A nanobody against an IS110 family transposase

The target was an IS110 family transposase from Pseudomonadota, possibly a single domain of it: MWGGRGTIRRTLYLAAVTASRFDPRFRAFKAHLLAAGKARKLGIVACARKLLTVLNAMMRTGTTYRDATA

The starting nanobody, numbered sequentially along its chain, was: QVQLVESGGGSVQAGGSLRLSCAASGNTDSIIYMGWFRQGPGKEREGVASINRNGGSTYYTDSVKGRFTISQDNAKNTIYLQMNSLKPEDTAMYFCAGLYLGPDYYGRPRLAKYWGRGTQVTVSS

The predicted pose of the binder on its target:
């Protein structure tokens, strides 16, 4: 049985936190939002949305993670 | 590790139908998308259809809209592709793909894409 929606949501959020700290492209994106006055939690949510866009590209067009985050 | 096994390919006359299956096994709880790609002779691999495990939303490439339907059976960790009104240009090797986003051994987020070995679909005029 595939996992529940809560498990996927937690994993996406955790991945966004991790990417925002360690992936240069997501880190720069988060830093830009914080410099524009966004709260830290809103920055992480924005990173999660960006990550979801990357995942959609990987599944729809076969774009690699690297190319989708460029 | 995740394994994906396709089945249901074969030969059919134009206008016919086929139903592909892809069963996932292993660490399937963190597979967030599954879908189908295809590669025809002399062509690059292209996305055909995908389904978001969360909420079940779907995507189709334009050339198959209205003819192909992707679906999932959560209890069996399986997706299906119902292919109706098949055309010779649908002839291709069809690959199942799964997008894993979940913990590694140390609990850190891991993103990985898994592929099946493919199943051949051949549509004769």
């Amino acid at each position: 049985m595939w996992g529940g929606r809560g498990t996927i949501r937690r994993t996406l959020y955790l991945a966004a936190v991790t990417a925002s700290r360690f992936d240069p492209r997501f880190r720069a994106f988060k830093a830009h939002l914080l410099a524009a006055g966004k709260a830290r939690k809103l920055g992480i949510v924005a990173c999660a949305r960006k990550l979801l866009t990357v995942l959609n590209a990987m599944m729809r067009t076969g774009t690699t993670y690297r190319d989708a985050t460029a | 590790q995740v394994q994906l096994v396709e089945s249901g390919g074969g030969s059919v006359q134009a206008g016919g139908s086929l139903r592909l299956s892809c069963a996932a096994s292993g660490n399937t709880d963190s597979i967030i998308y599954m879908g189908w790609f295809r590669q025809g002779p002399g062509k690059e691999r292209e996305g055909v259809a995908s389904i978001n495990r969360n909420g079940g939303s779907t995507y189709y490439t334009d050339s198959v809209k209205g003819r192909f339907t992707i679906s999932q059976d959560n209890a069996k960790n399986t997706i299906y592709l119902q292919m109706n009104s098949l055309k010779p240009e649908d002839t291709a090797m069809y690959f199942c793909a799964g997008l894993y986003l979940g913990p590694d051994y140390y609990g850190r987020p891991r993103l990985a894409k898994y592929w099946g070995r493919g199943t051949q679909v051949t549509v004769s005029s």

All structures and effects on binding described here were computed predictions rather than measurements.

The first step was Y59→R + L101→I + P109→M. Following these edits, the binder was predicted to hold the target less tightly than the starting design, which remained the reference. There, binder Y59 in CDR2 had rested against target R60, while L101 and P109 in CDR3 had covered a target helix at T11, L12, L14, A15 and T18. The variant could not be placed reliably, so the loss could not be traced to any one contact.

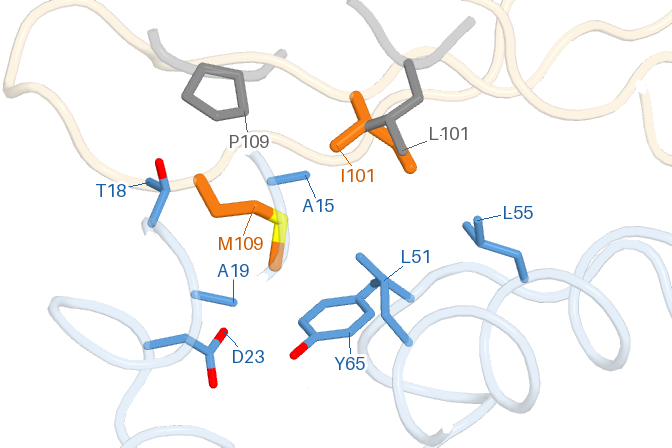
Binder edits L101→I + P109→M near target A15, T18, L51 and L55, with old side chains in gray, new ones in orange and target residues in blue. Only one of the repeated predictions is pictured each time, with dashes for its possible hydrogen bonds; only those that persist from model to model count as bonds in the text.

The next step, R53→F, amounted to a roughly neutral change in predicted binding. The CDR2 arginine had lain against target W2, and phenylalanine kept that contact while also reaching target M1. Meanwhile, binder N54 lost touch with target R5. Either side chain apparently made an adequate partner for the tryptophan ring, and the edit was not kept.

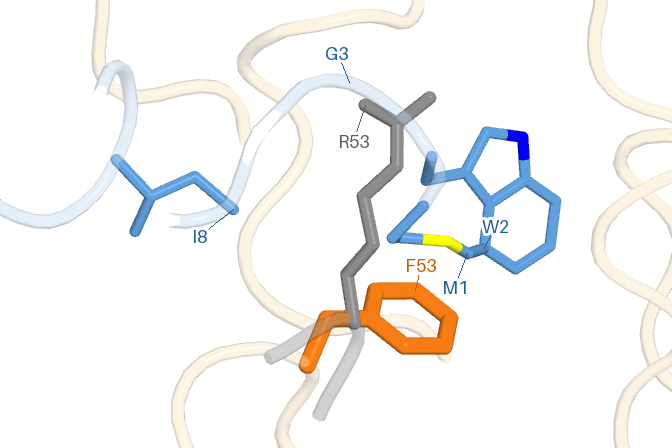
Binder edit R53→F with target M1, W2, G3 and I8.

The L101→Y variant was expected to bind more weakly than the reference. Leucine had fitted against target T11, L12 and A15, whereas the tyrosine variant had no dependable pose. A larger ring ending in a hydroxyl may have suited this mostly nonpolar patch poorly. Leucine stayed.

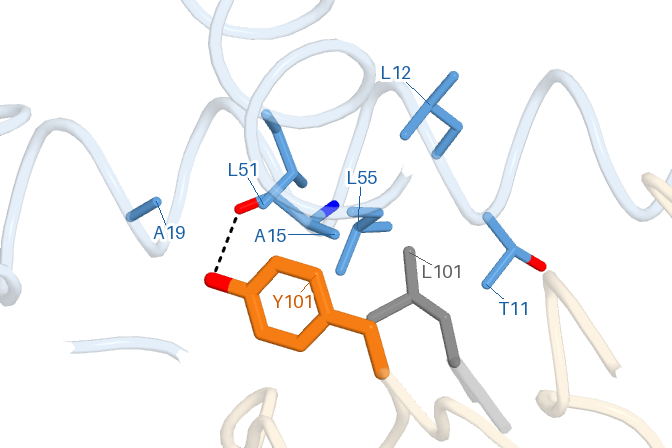
Binder edit L101→Y with target T11, L12, A15 and L55.

Given Y33→E + Y59→P + P109→Y, predicted binding was diminished, and the reference stood. Binder Y33 in CDR1 had touched target L52, N56 and M59 and formed a hydrogen bond to N56. Glutamate would bring a charge to that partly hydrophobic surface, and proline might distort the binder strand facing target R60. With the variant's placement uncertain, neither effect could be separated from that of the new tyrosine in CDR3.

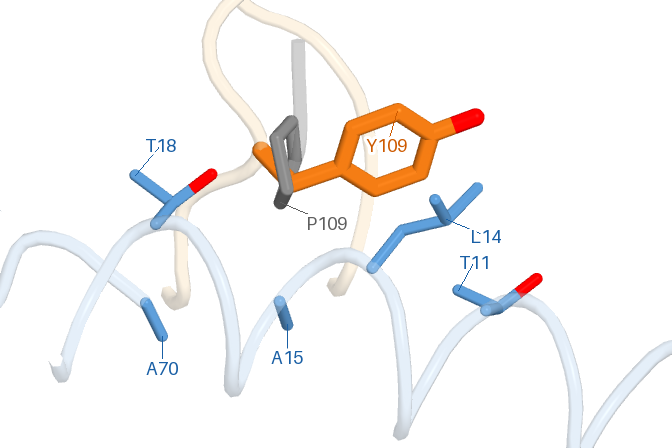
Binder edit P109→Y with target T11, L14, A15 and T18.

After I32→L + R110→A + K113→A, the binder was predicted to hold the target far less tightly, and the edits were dropped. Binder I32 had sat against target I8 and L55, and binder K113 had donated a hydrogen bond to the backbone of target M58. Binder R110 had made no consistent contact. Alanine could not replace the lysine's bond, a plausible cost, but no trustworthy pose emerged to support that reading.

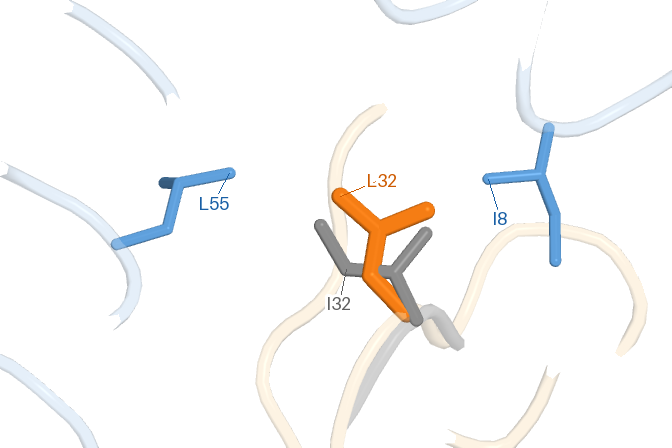
Binder edit I32→L, laid onto the reference pose, with target I8 and L55.

The step D29→Q + Y59→W + L101→P was a large setback for predicted binding and was also discarded. Binder D29 had only grazed target M1, W2 and G3, while the other two edits altered established contacts with target R60 and the helix around target L12. Proline would shorten the side chain at binder position 101 and constrain CDR3. That could have contributed, although the bound arrangement was unresolved.

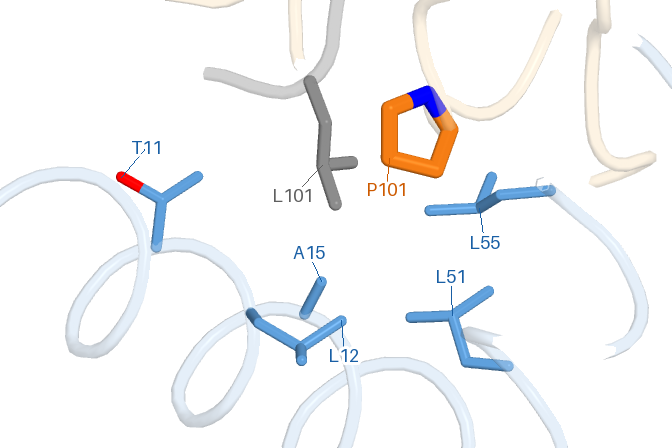
Binder edit L101→P, laid onto the reference pose, with target T11, L12 and A15.

The P109→V variant was expected to bind about as tightly as the reference. Valine preserved the contacts with target L14 and A15 but gave up target T18, and binder N54 again parted from target R5. One small nonpolar side chain seemed able to stand in for another, suggesting that the proline ring was not essential. The reference was unchanged.

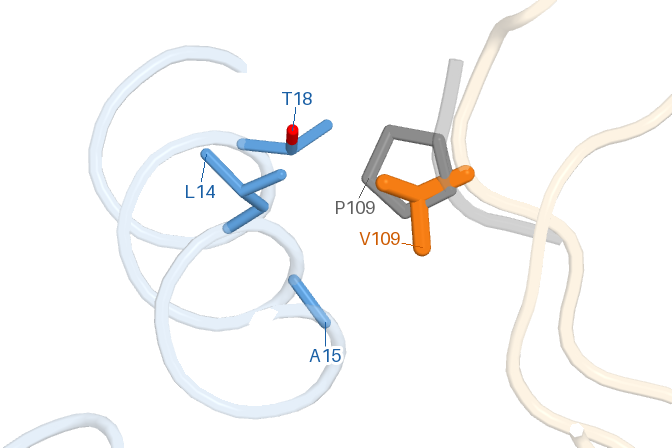
Binder edit P109→V with target L14, A15 and T18.

With Y33→K + N54→D + Y59→L, modelled binding was reduced, and none of the edits was retained. They removed the aromatic rings beside target M59 and R60 and put an acid where binder N54 had met target R5 and I8. Aspartate can pair with arginine, but no reliable pose showed such a pair, and any benefit was evidently outweighed.

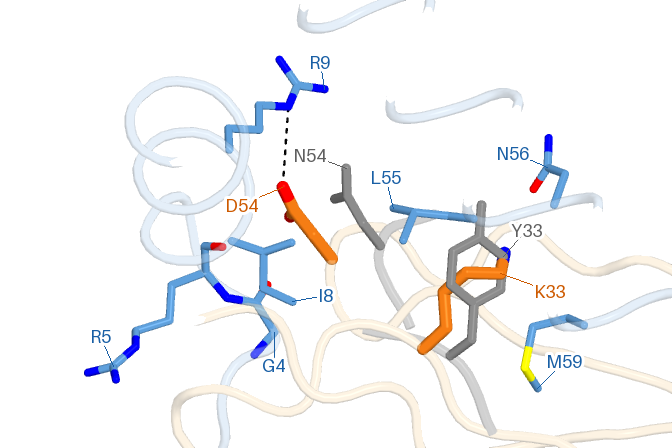
Binder edits N54→D + Y33→K with target R5, I8, R9, N56 and M59.

Following R53→F + N54→Y + K113→R, the binder was predicted to grip the target more tightly, and it became the reference. Binder F53 stayed against target W2. Where asparagine had touched only target R5 and I8, binder Y54 spread across I8, R9, L12 and L52, and its backbone formed a hydrogen bond to R5. Binder R113 kept the bond to the target backbone at M58 and added others at G62 and T63, as the several donors of a guanidinium group allow. Binder A97 also met target M59. Since R53→F alone had been neutral, the broader packing and added bonds were the likelier causes, though neither was tested separately.

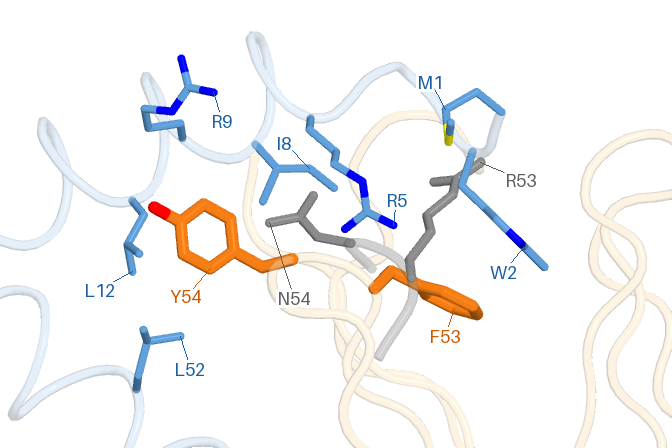
Binder edits N54→Y + R53→F with target W2, R5, I8, R9, L12 and L52.

The step P109→Y was an improvement in predicted binding and was carried forward. In the reference, proline had touched just target L14 and A15. Tyrosine kept both, extended to target T11 and formed a hydrogen bond from its backbone to target T18. Binder R108 and R113 gained packing against target F22 and M58, respectively, while binder I32, S50 and L101 lost their respective contacts with target L55, M59 and L12. The broad ring probably covered the helix more fully. The same edit had appeared in a weaker variant alongside Y33→E + Y59→P, a reminder that a combined result could not be assigned to each member.

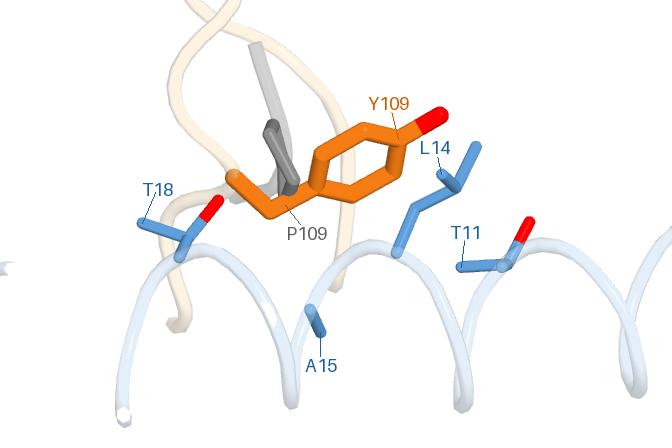
Binder edit P109→Y with target T11, L14, A15 and T18.

The S50→H variant was expected to bind about as well as the new reference. The CDR2 serine had only brushed target M59 and R60, whereas histidine settled against M59. Elsewhere, hydrogen bonds appeared from binder D29, G47 and Q72 to target M1, R60 and W2, respectively, and binder F53 left target M1. The added contacts brought no clear gain, and the edit was set aside.

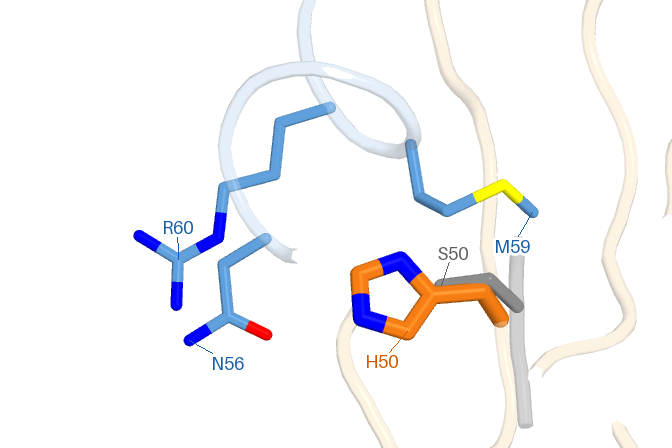
Binder edit S50→H with target N56, M59 and R60.

Given Y33→R + L99→R + Y109→F, computed binding was greatly diminished, and the reference was retained. Binder Y33 and L99 had together covered target L55, M58 and M59. Two arginines would be costly to bury on such a hydrophobic surface, probably more so than the loss of a hydroxyl at binder position 109. This remained an inference, since the edits came together and yielded no credible pose.

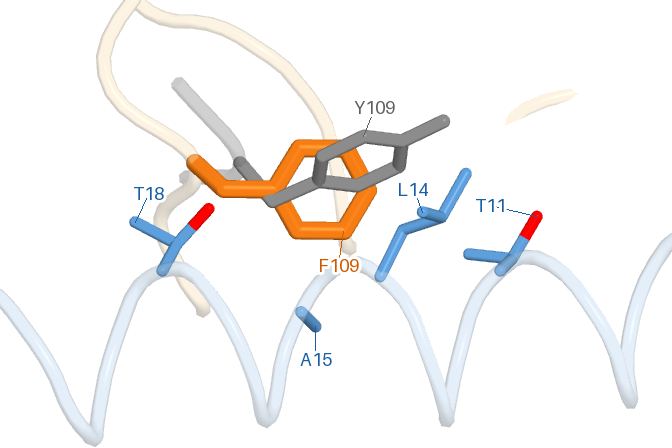
Binder edit Y109→F, laid onto the reference pose, with target T11, L14, A15 and T18.

After G35→R + R108→K + Y109→P, the binder was predicted to hold the target much less tightly, and the edits were rejected. The return to proline undid an earlier gain along the target helix from T11 to T18, and lysine replaced the arginine that had met target F22. Binder G35 had only skimmed target M59, but may have had little room for a long, charged side chain. The variant's position was too uncertain to distinguish these effects.

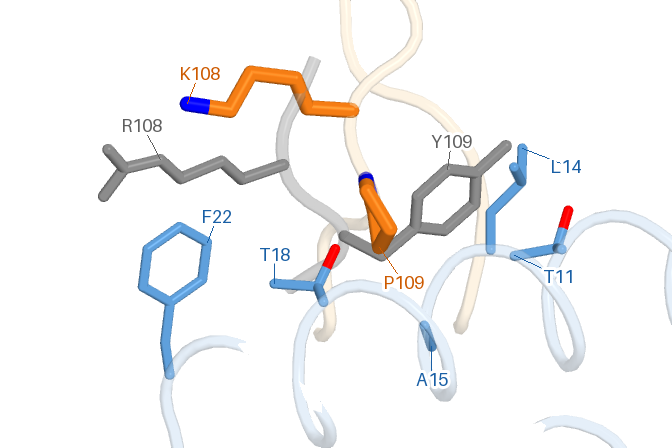
Binder edits Y109→P + R108→K with target T11, L14, A15, T18 and F22.

The step T28→F + S50→H + Y59→Q brought a gain in predicted binding and supplied the next reference. Binder H50 lay against target M59 and R60, and both H50 and Q59 formed hydrogen bonds to target N56. Binder Y33 shifted its own bond from N56 to the backbone of target L52, and binder I32 regained target L55. In exchange, binder position 28 lost its backbone bond to target M1 and only grazed W2, binder L101 left target T11, and binder R113 lost its bond to target M58. Because histidine alone had been neutral, the two polar residues may have worked together around the target's amide, though a contribution from F28 could not be excluded.

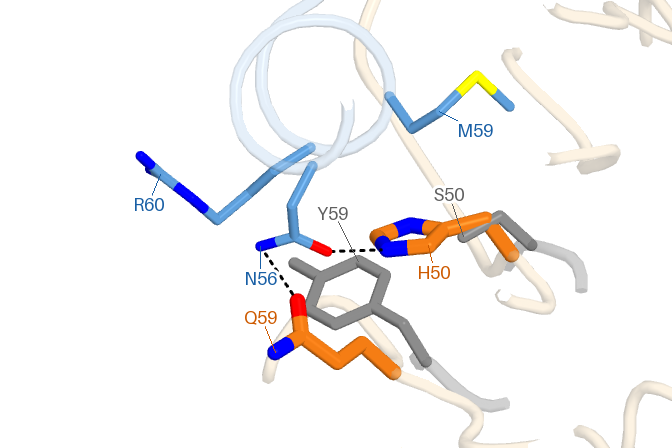
Binder edits S50→H + Y59→Q with target N56, M59 and R60.

The M34→F variant was expected to bind far more weakly than the reference and was not kept. Both side chains touched target W2. Binder H50 lost target R60, but binder L101 recovered target T11 and L12, and binder R113 regained its bond to target M58. These contacts did not explain so large a loss. The rigid ring may have fitted poorly within the nanobody itself.

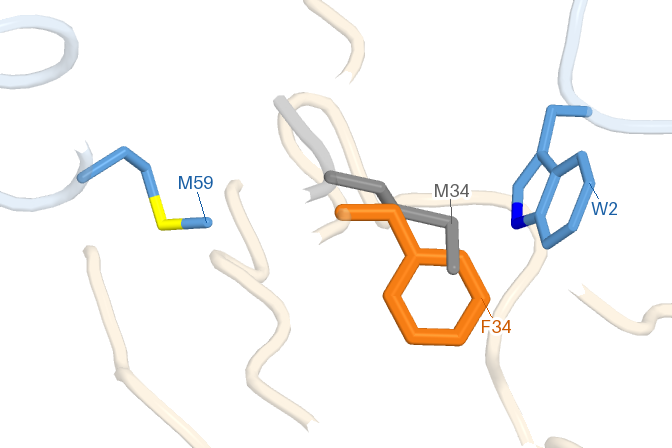
Binder edit M34→F with target W2 and M59.

With R108→P + Y109→H + L111→I, predicted binding was weakened, and the reference stood. Binder I111 matched leucine's contacts with target L55, M58 and Y65. However, P108 and H109 made no lasting contact, giving up target F22 and their share of the helix from T11 to T18. That loss seemed the likeliest cause, and renewed packing of binder L101 against target T11 and L12 apparently did not offset it.

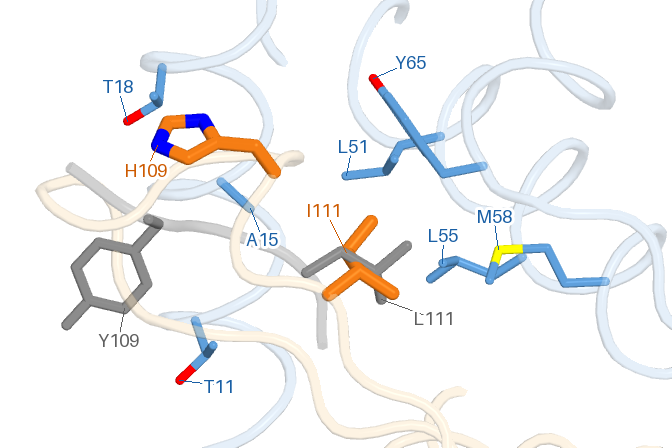
Binder edits L111→I + Y109→H with target T11, A15, T18, L55, M58 and Y65.

The best design overall carried T28→F + S50→H + R53→F + N54→Y + Y59→Q + P109→Y + K113→R. It was predicted to bind far better than the starting nanobody, with moderate confidence in the modelled interface.

Its sequence was: QVQLVESGGGSVQAGGSLRLSCAASGNFDSIIYMGWFRQGPGKEREGVAHINFYGGSTQYTDSVKGRFTISQDNAKNTIYLQMNSLKPEDTAMYFCAGLYLGPDYYGRYRLARYWGRGTQVTVSS

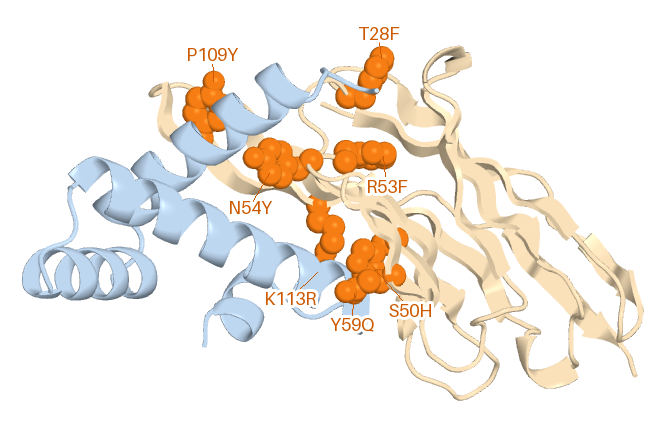
The whole final complex, with the target in pale blue, the binder in pale orange and side chains that differ from the start as orange spheres.

Taken together, the predictions favored hydrophobic cover for the target's helices, bordered by hydrogen bonds. Binder Y33, F37, L99 and L111 supplied aromatic and aliphatic side chains for target L55, M58 and M59. Tyrosine at binder position 109, the only gain isolated by a single edit, covered target T11, L14 and A15. Favored as parts of combinations were tyrosine at 54 against target I8, R9, L12 and L52, arginine at 113 for the target backbone at G62 and T63, and histidine at 50 with glutamine at 59 around target N56.

The predictions also favored keeping the binder's flexible M34 beside target W2 and its aliphatic L101 beside target A15, since an aromatic replacement at either position was unfavorable on its own. On the weaker evidence of combined edits, they argued against charged residues at binder positions 33, 35 and 99, and against removing the contacts made by R108, Y109 and the basic side chain at 113.